A tyrosine stands out from a helix in the middle of the site, with aliphatic and amide side chains around it. The target that carries it is a LicD/FKTN/FKRP nucleotidyltransferase domain-containing protein from Prochlorococcus marinus, possibly a single domain of the full protein.

Target sequence: MAGGKNTSNKLNNTLLYLAQILNNYNIQNWFIAYGTLLGIIRDNSCINNDDDVDIICDKCDYEKIKELLKNNFSLEYGYGINKSKDILKTKSSQLYASIDFYMADIDEQGNFKDNWEKVIWSNCYQNNKLVEYNWNNITLYLPNNAKEKLKGRYGDKWEVPQNNKGPSPKKTII

Starting binder sequence: QKAGGPPTPAEKVEIAKLEVQIAEVERQMLEVVQRGDASGSAADAAELIALSARLLDLQKRKHALQ

Predicted starting complex, target first:
Amino acid sequence: MAGGKNTSNKLNNTLLYLAQILNNYNIQNWFIAYGTLLGIIRDNSCINNDDDVDIICDKCDYEKIKELLKNNFSLEYGYGINKSKDILKTKSSQLYASIDFYMADIDEQGNFKDNWEKVIWSNCYQNNKLVEYNWNNITLYLPNNAKEKLKGRYGDKWEVPQNNKGPSPKKTII
Amino acid sequence: QKAGGPPTPAEKVEIAKLEVQIAEVERQMLEVVQRGDASGSAADAAELIALSARLLDLQKRKHALQ
Repeated sequence: MAGGKNTSNKLNNTLLYLAQILNNYNIQNWFIAYGTLLGIIRDNSCINNDDDVDIICDKCDYEKIKELLKNNFSLEYGYGINKSKDILKTKSSQLYASIDFYMADIDEQGNFKDNWEKVIWSNCYQNNKLVEYNWNNITLYLPNNAKEKLKGRYGDKWEVPQNNKGPSPKKTII
Repeated sequence: QKAGGPPTPAEKVEIAKLEVQIAEVERQMLEVVQRGDASGSAADAAELIALSARLLDLQKRKHALQ
């Protein structure tokens, strides 16, 4: 049994609280990613039975994010903290699913390089900013061309919940 | 941010009051979270948004005293 699967209510509660924290502290250079992006764009909700909440964030914000996670969640130690600083993870609890913060290097074209998953999110800025998305009156951030990126990641039938996504592309520029 | 040291007796009373309020908000959040797929609804989302905003406010006030 996959012990990390979570209901959409728990995943949504996690994302709601996280986004309010990040917004309150004016951290704006992050976006929802992978399965979380898919759920929000397709269903306006985290996907029921998904494992965690996935975020890509500017690596320059690593220390500030780490402190906010320590104060408001429980950090999972042992990943990258004493090494590359490519990821921060939180532990799950009764209230919250785990969160994966993939800390990206950002280049001058606005490509976010996720060095943990080995994925490059290309050209993520629109007018030098991430795209704001209103989710239940809370601001989330999206990469530019989110639907095209989801199609690239999950295939042509990315919008159909019962379809098994094919194997993820090994590469990894989206 | 505390500049000068541990909480005063008055601050300790306020921390304790905030902890009671935090626990009640968390209890209410857990109730909504545990509804499972029964609703998965806009009403659940609205409830969680309000509770999350309240929790953040309470936590900020508590951390400011510590």

The binder was a 66-residue minibinder that met the target with two helices and the loop between them. Each trial made one change to the current lead, initially the starting design, and was judged against that lead. All structures and effects reported here came from a structural model and are plausible predictions that no experiment has checked.

## Trial 1: Ala42Lys

Ala42, in the binder's loop, had no lasting contact with the target. Its replacement by lysine was predicted to be neutral, and the lead was unchanged. The lysine found no partner either, although a backbone hydrogen bond appeared between binder Ile49 and target Gln20. The added charge probably remained in solvent.

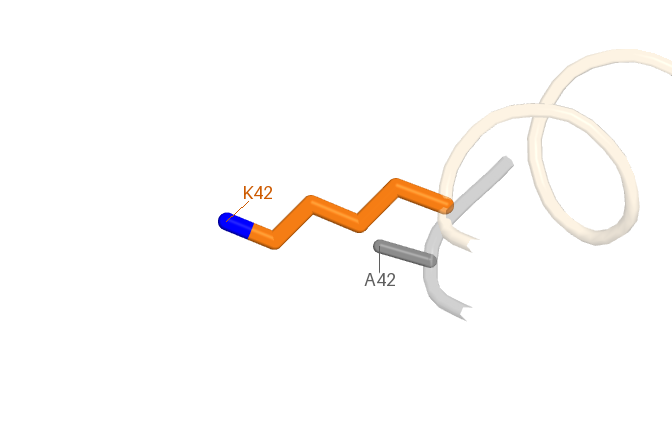
Ala42Lys, with no target residue near enough to draw; close-ups show the old side chain in gray, the new one in orange and target residues in blue. The close-ups each come from a single predicted structure, whose polar contacts are dashed; a bond that most other predictions lack is treated as absent in the text.

## Trial 2: Gln59Asn

Gln59, on the binder's second helix, grazed target Tyr17 and Asn72. Shortening it to asparagine had a neutral predicted effect and was not adopted. Asn59 formed a hydrogen bond to Tyr17, but such a bond may do little more than replace those that both groups would make with water.

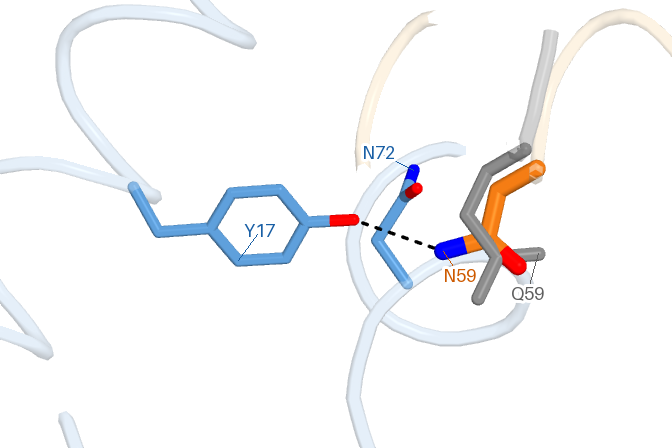
Gln59Asn with target Tyr17 and Asn72.

## Trial 3: Gln34Lys

This change placed lysine on the binder's first helix, where Gln34 made no persistent target contact. The prediction was again neutral, leaving the starting design as the lead. Lys34 also stayed free of the target, so one long polar side chain apparently served as well as another.

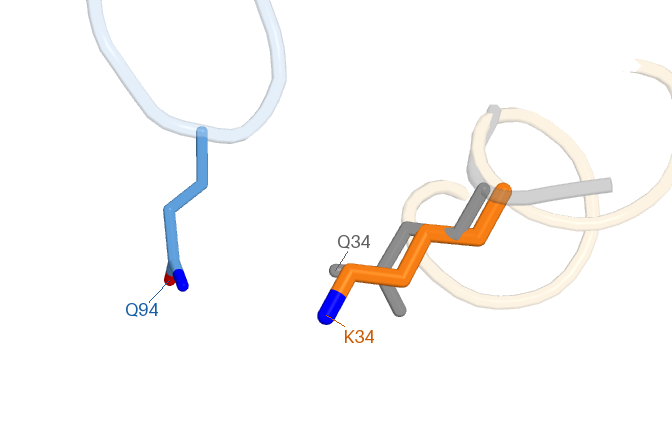
Gln34Lys with target Gln94.

## Trial 4: Leu56Ala

Leu56, on the binder's second helix, lay against target Gln20, Ile21 and Asn24. Truncation to alanine was predicted to be deleterious and was rejected. Ala56 only brushed Gln20, and binder Ile49 lost its contact with target Ile138. A methyl group was probably too small to cover the nonpolar surface around Ile21.

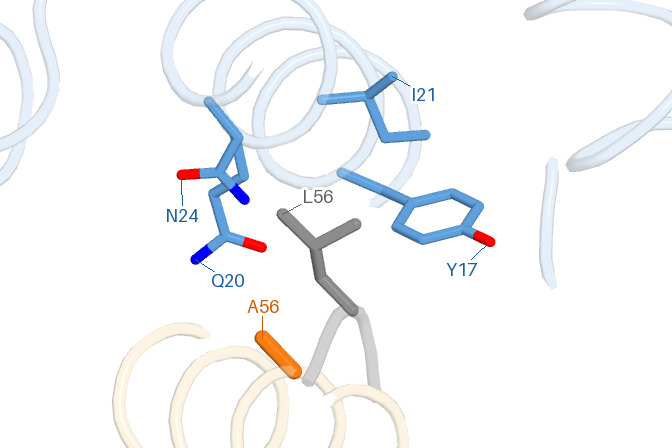
Leu56Ala with target Tyr17, Gln20, Ile21 and Asn24.

## Trial 5: Leu30Val

On the binder's first helix, Leu30 rested against Gln94 and Leu95 in a target loop. Valine here was deleterious in the model, so leucine stayed. Val30 reached the same partners, and the contacts therefore did not explain the result. Its shorter reach or its lower helix propensity may have contributed.

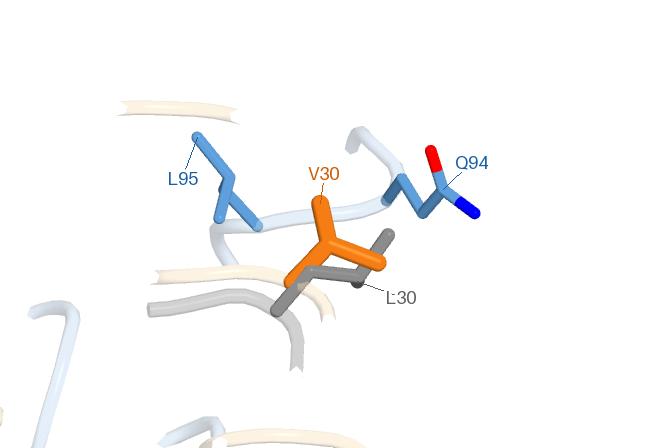
Leu30Val with target Gln94 and Leu95.

## Trial 6: Ile49Val

Ile49, early in the binder's second helix, contacted target Leu16, Asn136 and Ile138. Trimming it to valine was predicted to be beneficial, and this variant became the current lead. Val49 kept Leu16 and Ile138 but gave up Asn136, while binder Asp44 gained packing against target Asn9. The smaller side chain may have fitted the hydrophobic patch with less crowding at its polar edge.

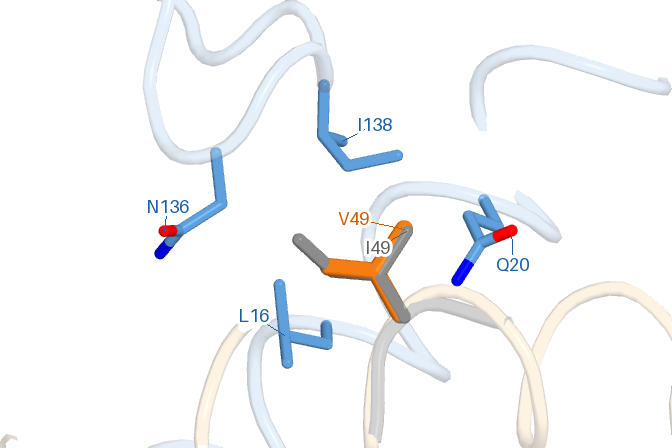
Ile49Val with target Leu16, Gln20, Asn136 and Ile138.

## Trial 7: Gly40Asn

Gly40, in the binder's loop, came into glancing contact with target Ser8, Asn9, Asn12 and Ser45. Asparagine was predicted to be neutral and was not carried forward. Asn40 held no stable contact with the target, which suggested that the glycine's marginal contacts had contributed little.

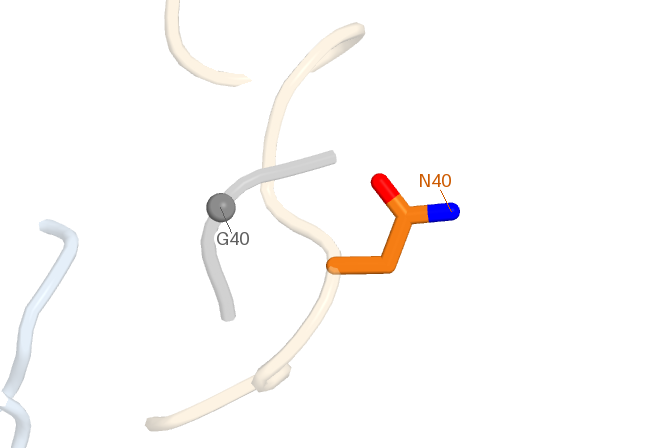
Gly40Asn, with the old binder superposed on the new pose and no target residue within drawing range.

## Trial 8: Leu56Ser

Serine replaced binder Leu56, which still covered target Gln20, Ile21 and Asn24. The predicted effect was deleterious, and the current lead stood.

Ser56 made no sustained target contact, and binder Met29, Val49 and Ser52 lost their packing with target Tyr96, Ile138 and Tyr17, respectively. Binder Val33 gained a backbone hydrogen bond to target Thr7, and binder Leu48 reached target Asn9. As with alanine, the loss of hydrophobic bulk was the likely cause, and the new contacts did not offset it.

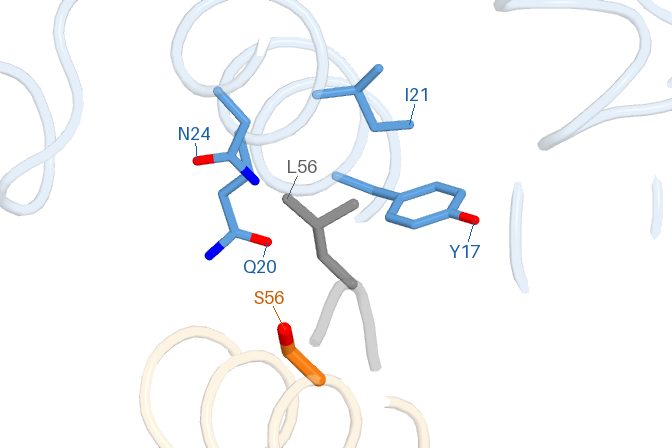
Leu56Ser with target Tyr17, Gln20, Ile21 and Asn24.

## Trial 9: Ala53Asn

Ala53, on the binder's second helix, made a backbone hydrogen bond with target Gln20. Substitution with asparagine was computed to be deleterious and was discarded. Asn53 also hydrogen-bonded to Gln20, but binder Met29 lost contact with target Tyr96. The larger side chain may have shifted the binder, and asparagine generally favors a helix less than alanine does.

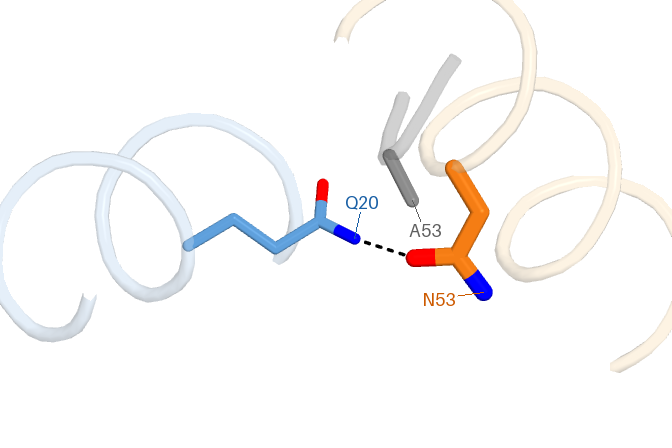
Ala53Asn with target Gln20.

## Trial 10: Leu48Ile

Leu48, on the binder's second helix, leaned against target Asn13. Its isomer isoleucine was predicted to be deleterious, and the lead kept leucine. Ile48 touched both Asn9 and Asn13 of the target, but neighboring binder Val49 came away from target Ile138. In this design, branching nearer the backbone may have disturbed the seating of the adjacent valine.

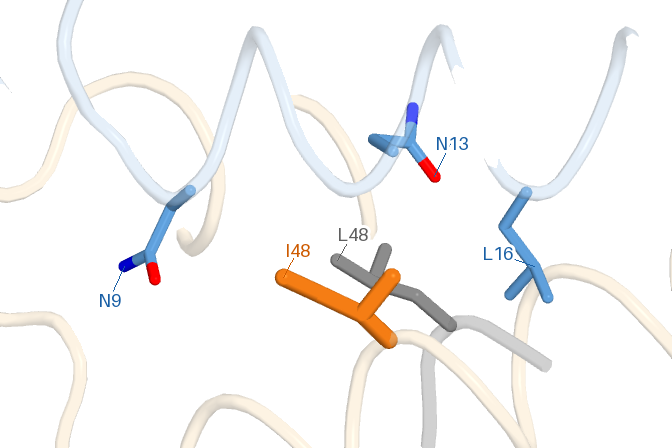
Leu48Ile with target Asn9, Asn13 and Leu16.

## Trial 11: Leu56Glu

Glutamate was introduced in place of binder Leu56, opposite the leucine's target partners Gln20, Ile21 and Asn24. This change was predicted to be strongly deleterious and was rejected.

Glu56 hydrogen-bonded to Asn24 but lost the leucine's packing, and binder Lys60 lost both its hydrogen bond and its packing with Asn24. Binder Gly40 gained a backbone hydrogen bond to target Ser8. Like alanine and serine, glutamate gave up the hydrophobic contact with Ile21. Holding a charge near that nonpolar surface and displacing Lys60 probably added to the cost.

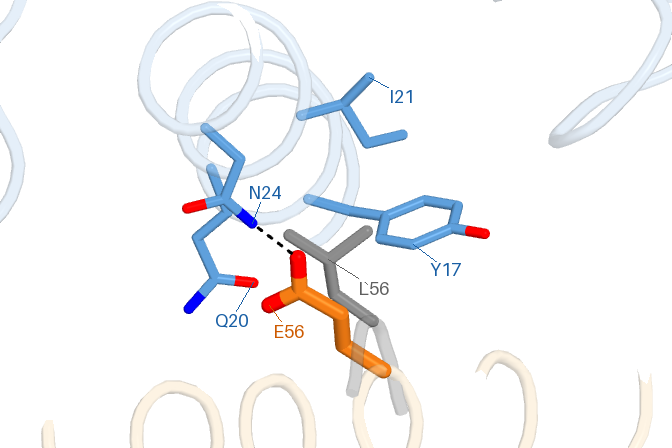
Leu56Glu with target Tyr17, Gln20, Ile21 and Asn24.

## Trial 12: Ala38Glu

At the end of the binder's first helix, Ala38 only skimmed target Asn9. The model rated glutamate here as neutral, and the lead did not change. Glu38 had no regular target partner, so its charge was probably tolerated because it could remain solvated.

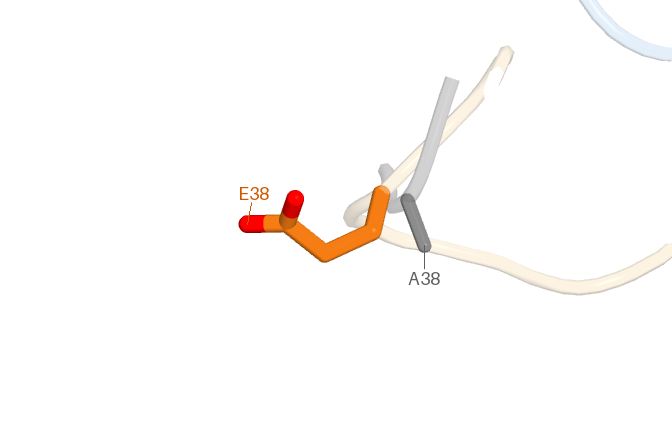
Ala38Glu, with no target residue close enough to be shown.

## Trial 13: Ser52Gly

Ser52, on the binder's second helix, sat against target Tyr17 and hydrogen-bonded to target Gln20. Removing its side chain was predicted to be beneficial, and the glycine variant, which retained Val49, became the current lead.

Gly52 touched Tyr17 and Gln20 only lightly, but contacts changed elsewhere. Binder Met29 moved from target Tyr96 to Leu95, and binder Asp37 gained a hydrogen bond to target Thr7. Target Asn9 gained packing from binder Val33 while losing hydrogen bonds to binder Val32 and Asp44. Glycine usually destabilizes a helix, but here the freed space may have let the binder settle into a better position.

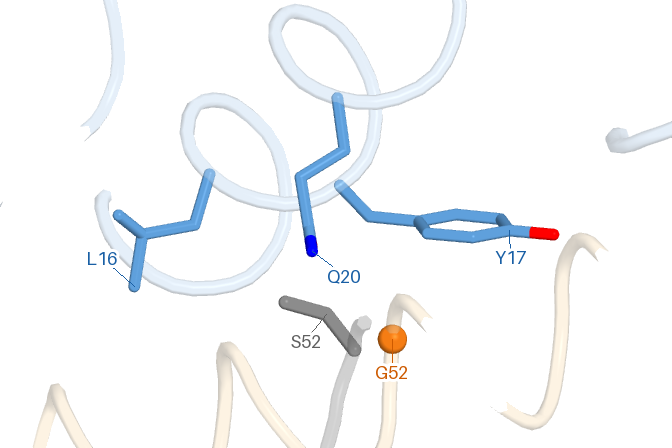
Ser52Gly with target Leu16, Tyr17 and Gln20.

## Trial 14: Asp37Ala

Asp37, late in the binder's first helix, hydrogen-bonded to target Thr7 and Asn9 and also lay against Thr7. Alanine had a deleterious predicted effect and was not kept.

Ala37 made only faint contact with target Thr7, Ser8 and Asn48. Binder Met29 left target Leu95, and binder Val33 and Ser41 lost their interactions with target Asn9, whose hydrogen bonds to binder Val32 and Asp44 returned. The carboxylate, a good acceptor for hydroxyl and amide donors, had probably stabilized the arrangement that arose with Gly52.

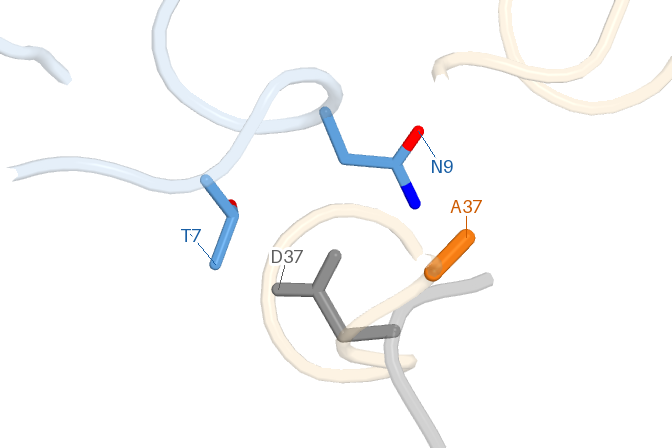
Asp37Ala with target Thr7 and Asn9.

## Trial 15: Leu48Ile

Isoleucine was tried again at binder position 48, now with Gly52 present and Leu48 contacting target Asn13 and Leu16. This time it was predicted to be neutral, and leucine remained. Ile48 kept both partners, and binder Met29 gained contacts with target Asn13 and Tyr96. Binder Val49 did not lose target Ile138 as it had in trial 10, suggesting that the cost of isoleucine depended on the surrounding fit.

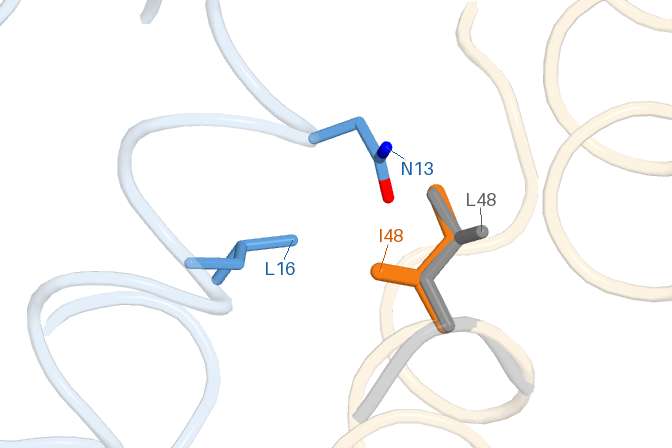
Leu48Ile with target Asn13 and Leu16.

## Trial 16: Ala42Leu

In the current lead, Ala42 of the binder's loop just reached target Asn9. A neutral effect was predicted for leucine, which was not adopted. Leu42 grazed target Ser8, Asn9, Asn12 and Ser45. These small polar residues probably offered little surface for a hydrophobic side chain to bury.

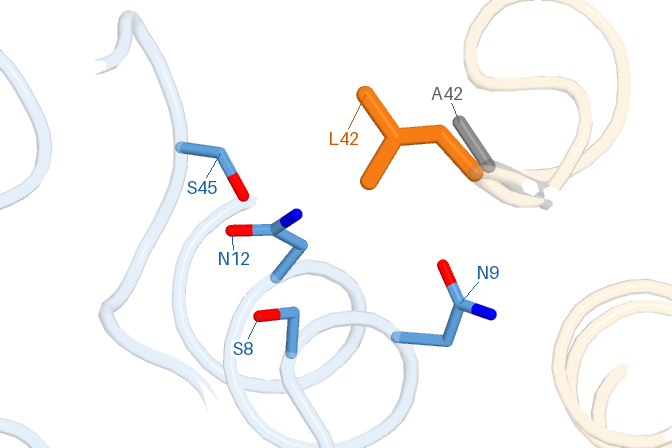
Ala42Leu with target Ser8, Asn9, Asn12 and Ser45.

## Trial 17: Glu26Asp

Glu26, on the binder's first helix, lay alongside target Leu95. Shortening it to aspartate was predicted to be deleterious, so glutamate stayed. Asp26 still met Leu95, but binder Val33 lost target Asn9, and binder Asp37 lost its hydrogen bond and packing with target Thr7. Since the charge was preserved, the shorter side chain or its weaker helix preference may have unsettled the far end of the helix.

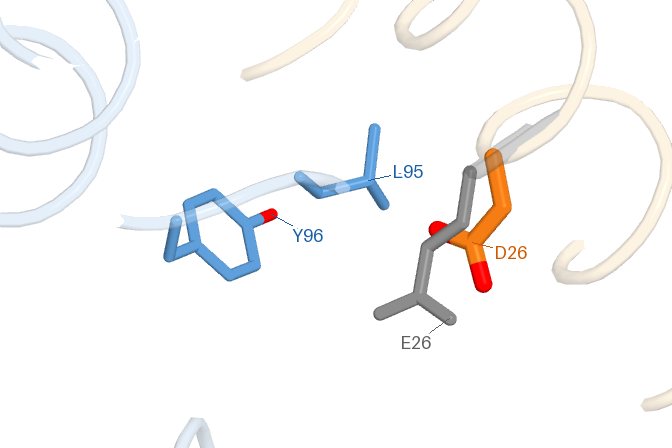
Glu26Asp with target Leu95 and Tyr96.

## Trial 18: Ala42Pro

Proline replaced Ala42 in the binder's loop, where the alanine had slight contact with target Asn9. The change was neutral by prediction and left the lead in place. Pro42 touched Asn9 just as lightly. The loop apparently accommodated the rigid ring, consistent with its tolerance of lysine and leucine.

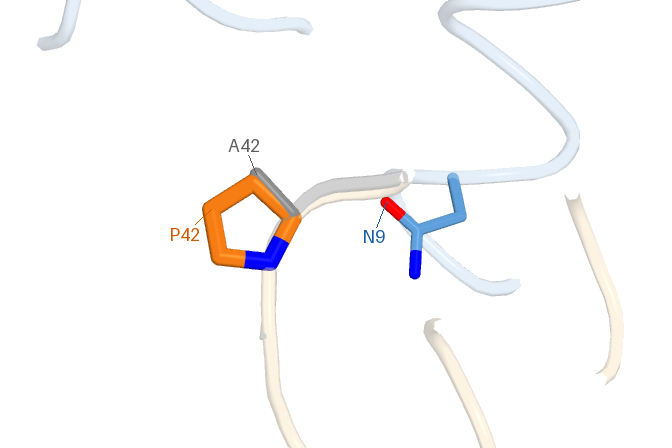
Ala42Pro with target Asn9.

## Trial 19: Glu26Ala

Binder Glu26, still resting against target Leu95, was cut back to alanine. The model predicted this to be deleterious, and the current lead was retained.

Ala26 scarcely reached Leu95. As with aspartate, binder Val33 lost target Asn9 and binder Asp37 lost target Thr7, and here binder Val32 and Asp44 regained hydrogen bonds to Asn9. Because alanine favors helices, side-chain length was the likelier common cause: glutamate's methylene groups may have braced the helix against Leu95.

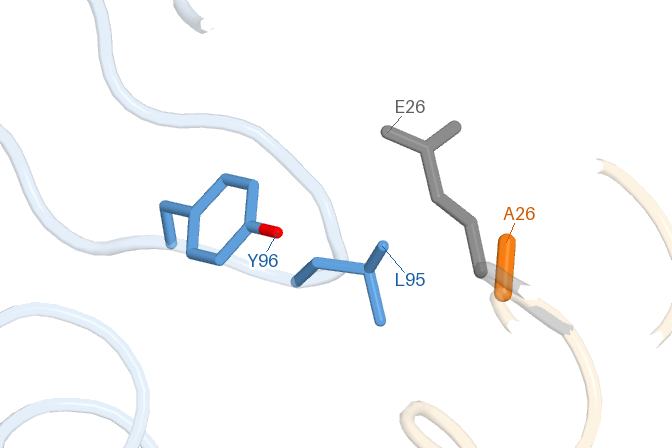
Glu26Ala with target Leu95 and Tyr96.

## The final design

The best design overall came from trial 13 and carried Ile49Val and Ser52Gly. It was predicted to be far better than the starting design, and its interface was modelled with confidence.

Final binder sequence: QKAGGPPTPAEKVEIAKLEVQIAEVERQMLEVVQRGDASGSAADAAELVALGARLLDLQKRKHALQ

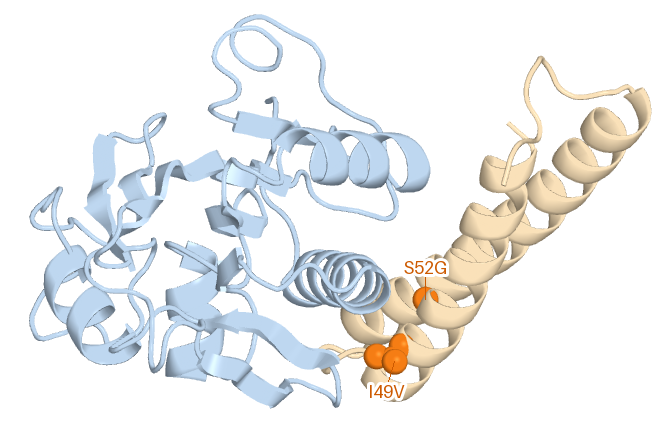
The final complex, with the target in pale blue, the binder in pale orange and side chains that differ from the start as orange spheres.

## What the target wants from a binder

On the binder's second helix, the predictions favored a large hydrophobic side chain at position 56, against target Ile21 and Asn24, and smaller residues before it. These were valine at 49 against target Leu16 and Ile138, glycine at 52 opposite target Tyr17 and Gln20, and alanine at 53. Leucine at 48 was at least as good as isoleucine. Binder Leu55 on target Tyr17, Lys60 on target Asn24 and Tyr25, and His63 on target Asn71 extended this face but were never varied.

On the first helix, the predictions favored the full length of Glu26 and Leu30 against target Leu95, and a hydrogen-bond acceptor, Asp37, for target Thr7 and Asn9. Asn9 was also held by binder Val33 and by backbone hydrogen bonds involving binder Ser41 and Ala43.

The predictions argued against small or polar residues at binder position 56, especially glutamate, and against shortening 26 or 30, placing asparagine at 53 or removing the carboxylate at 37. Positions 34, 38, 40, 42 and 59 tolerated the changes tried but gained nothing from them. Both predicted improvements came from making an interface side chain smaller while the hydrophobic contacts of Leu30 and Leu56 remained.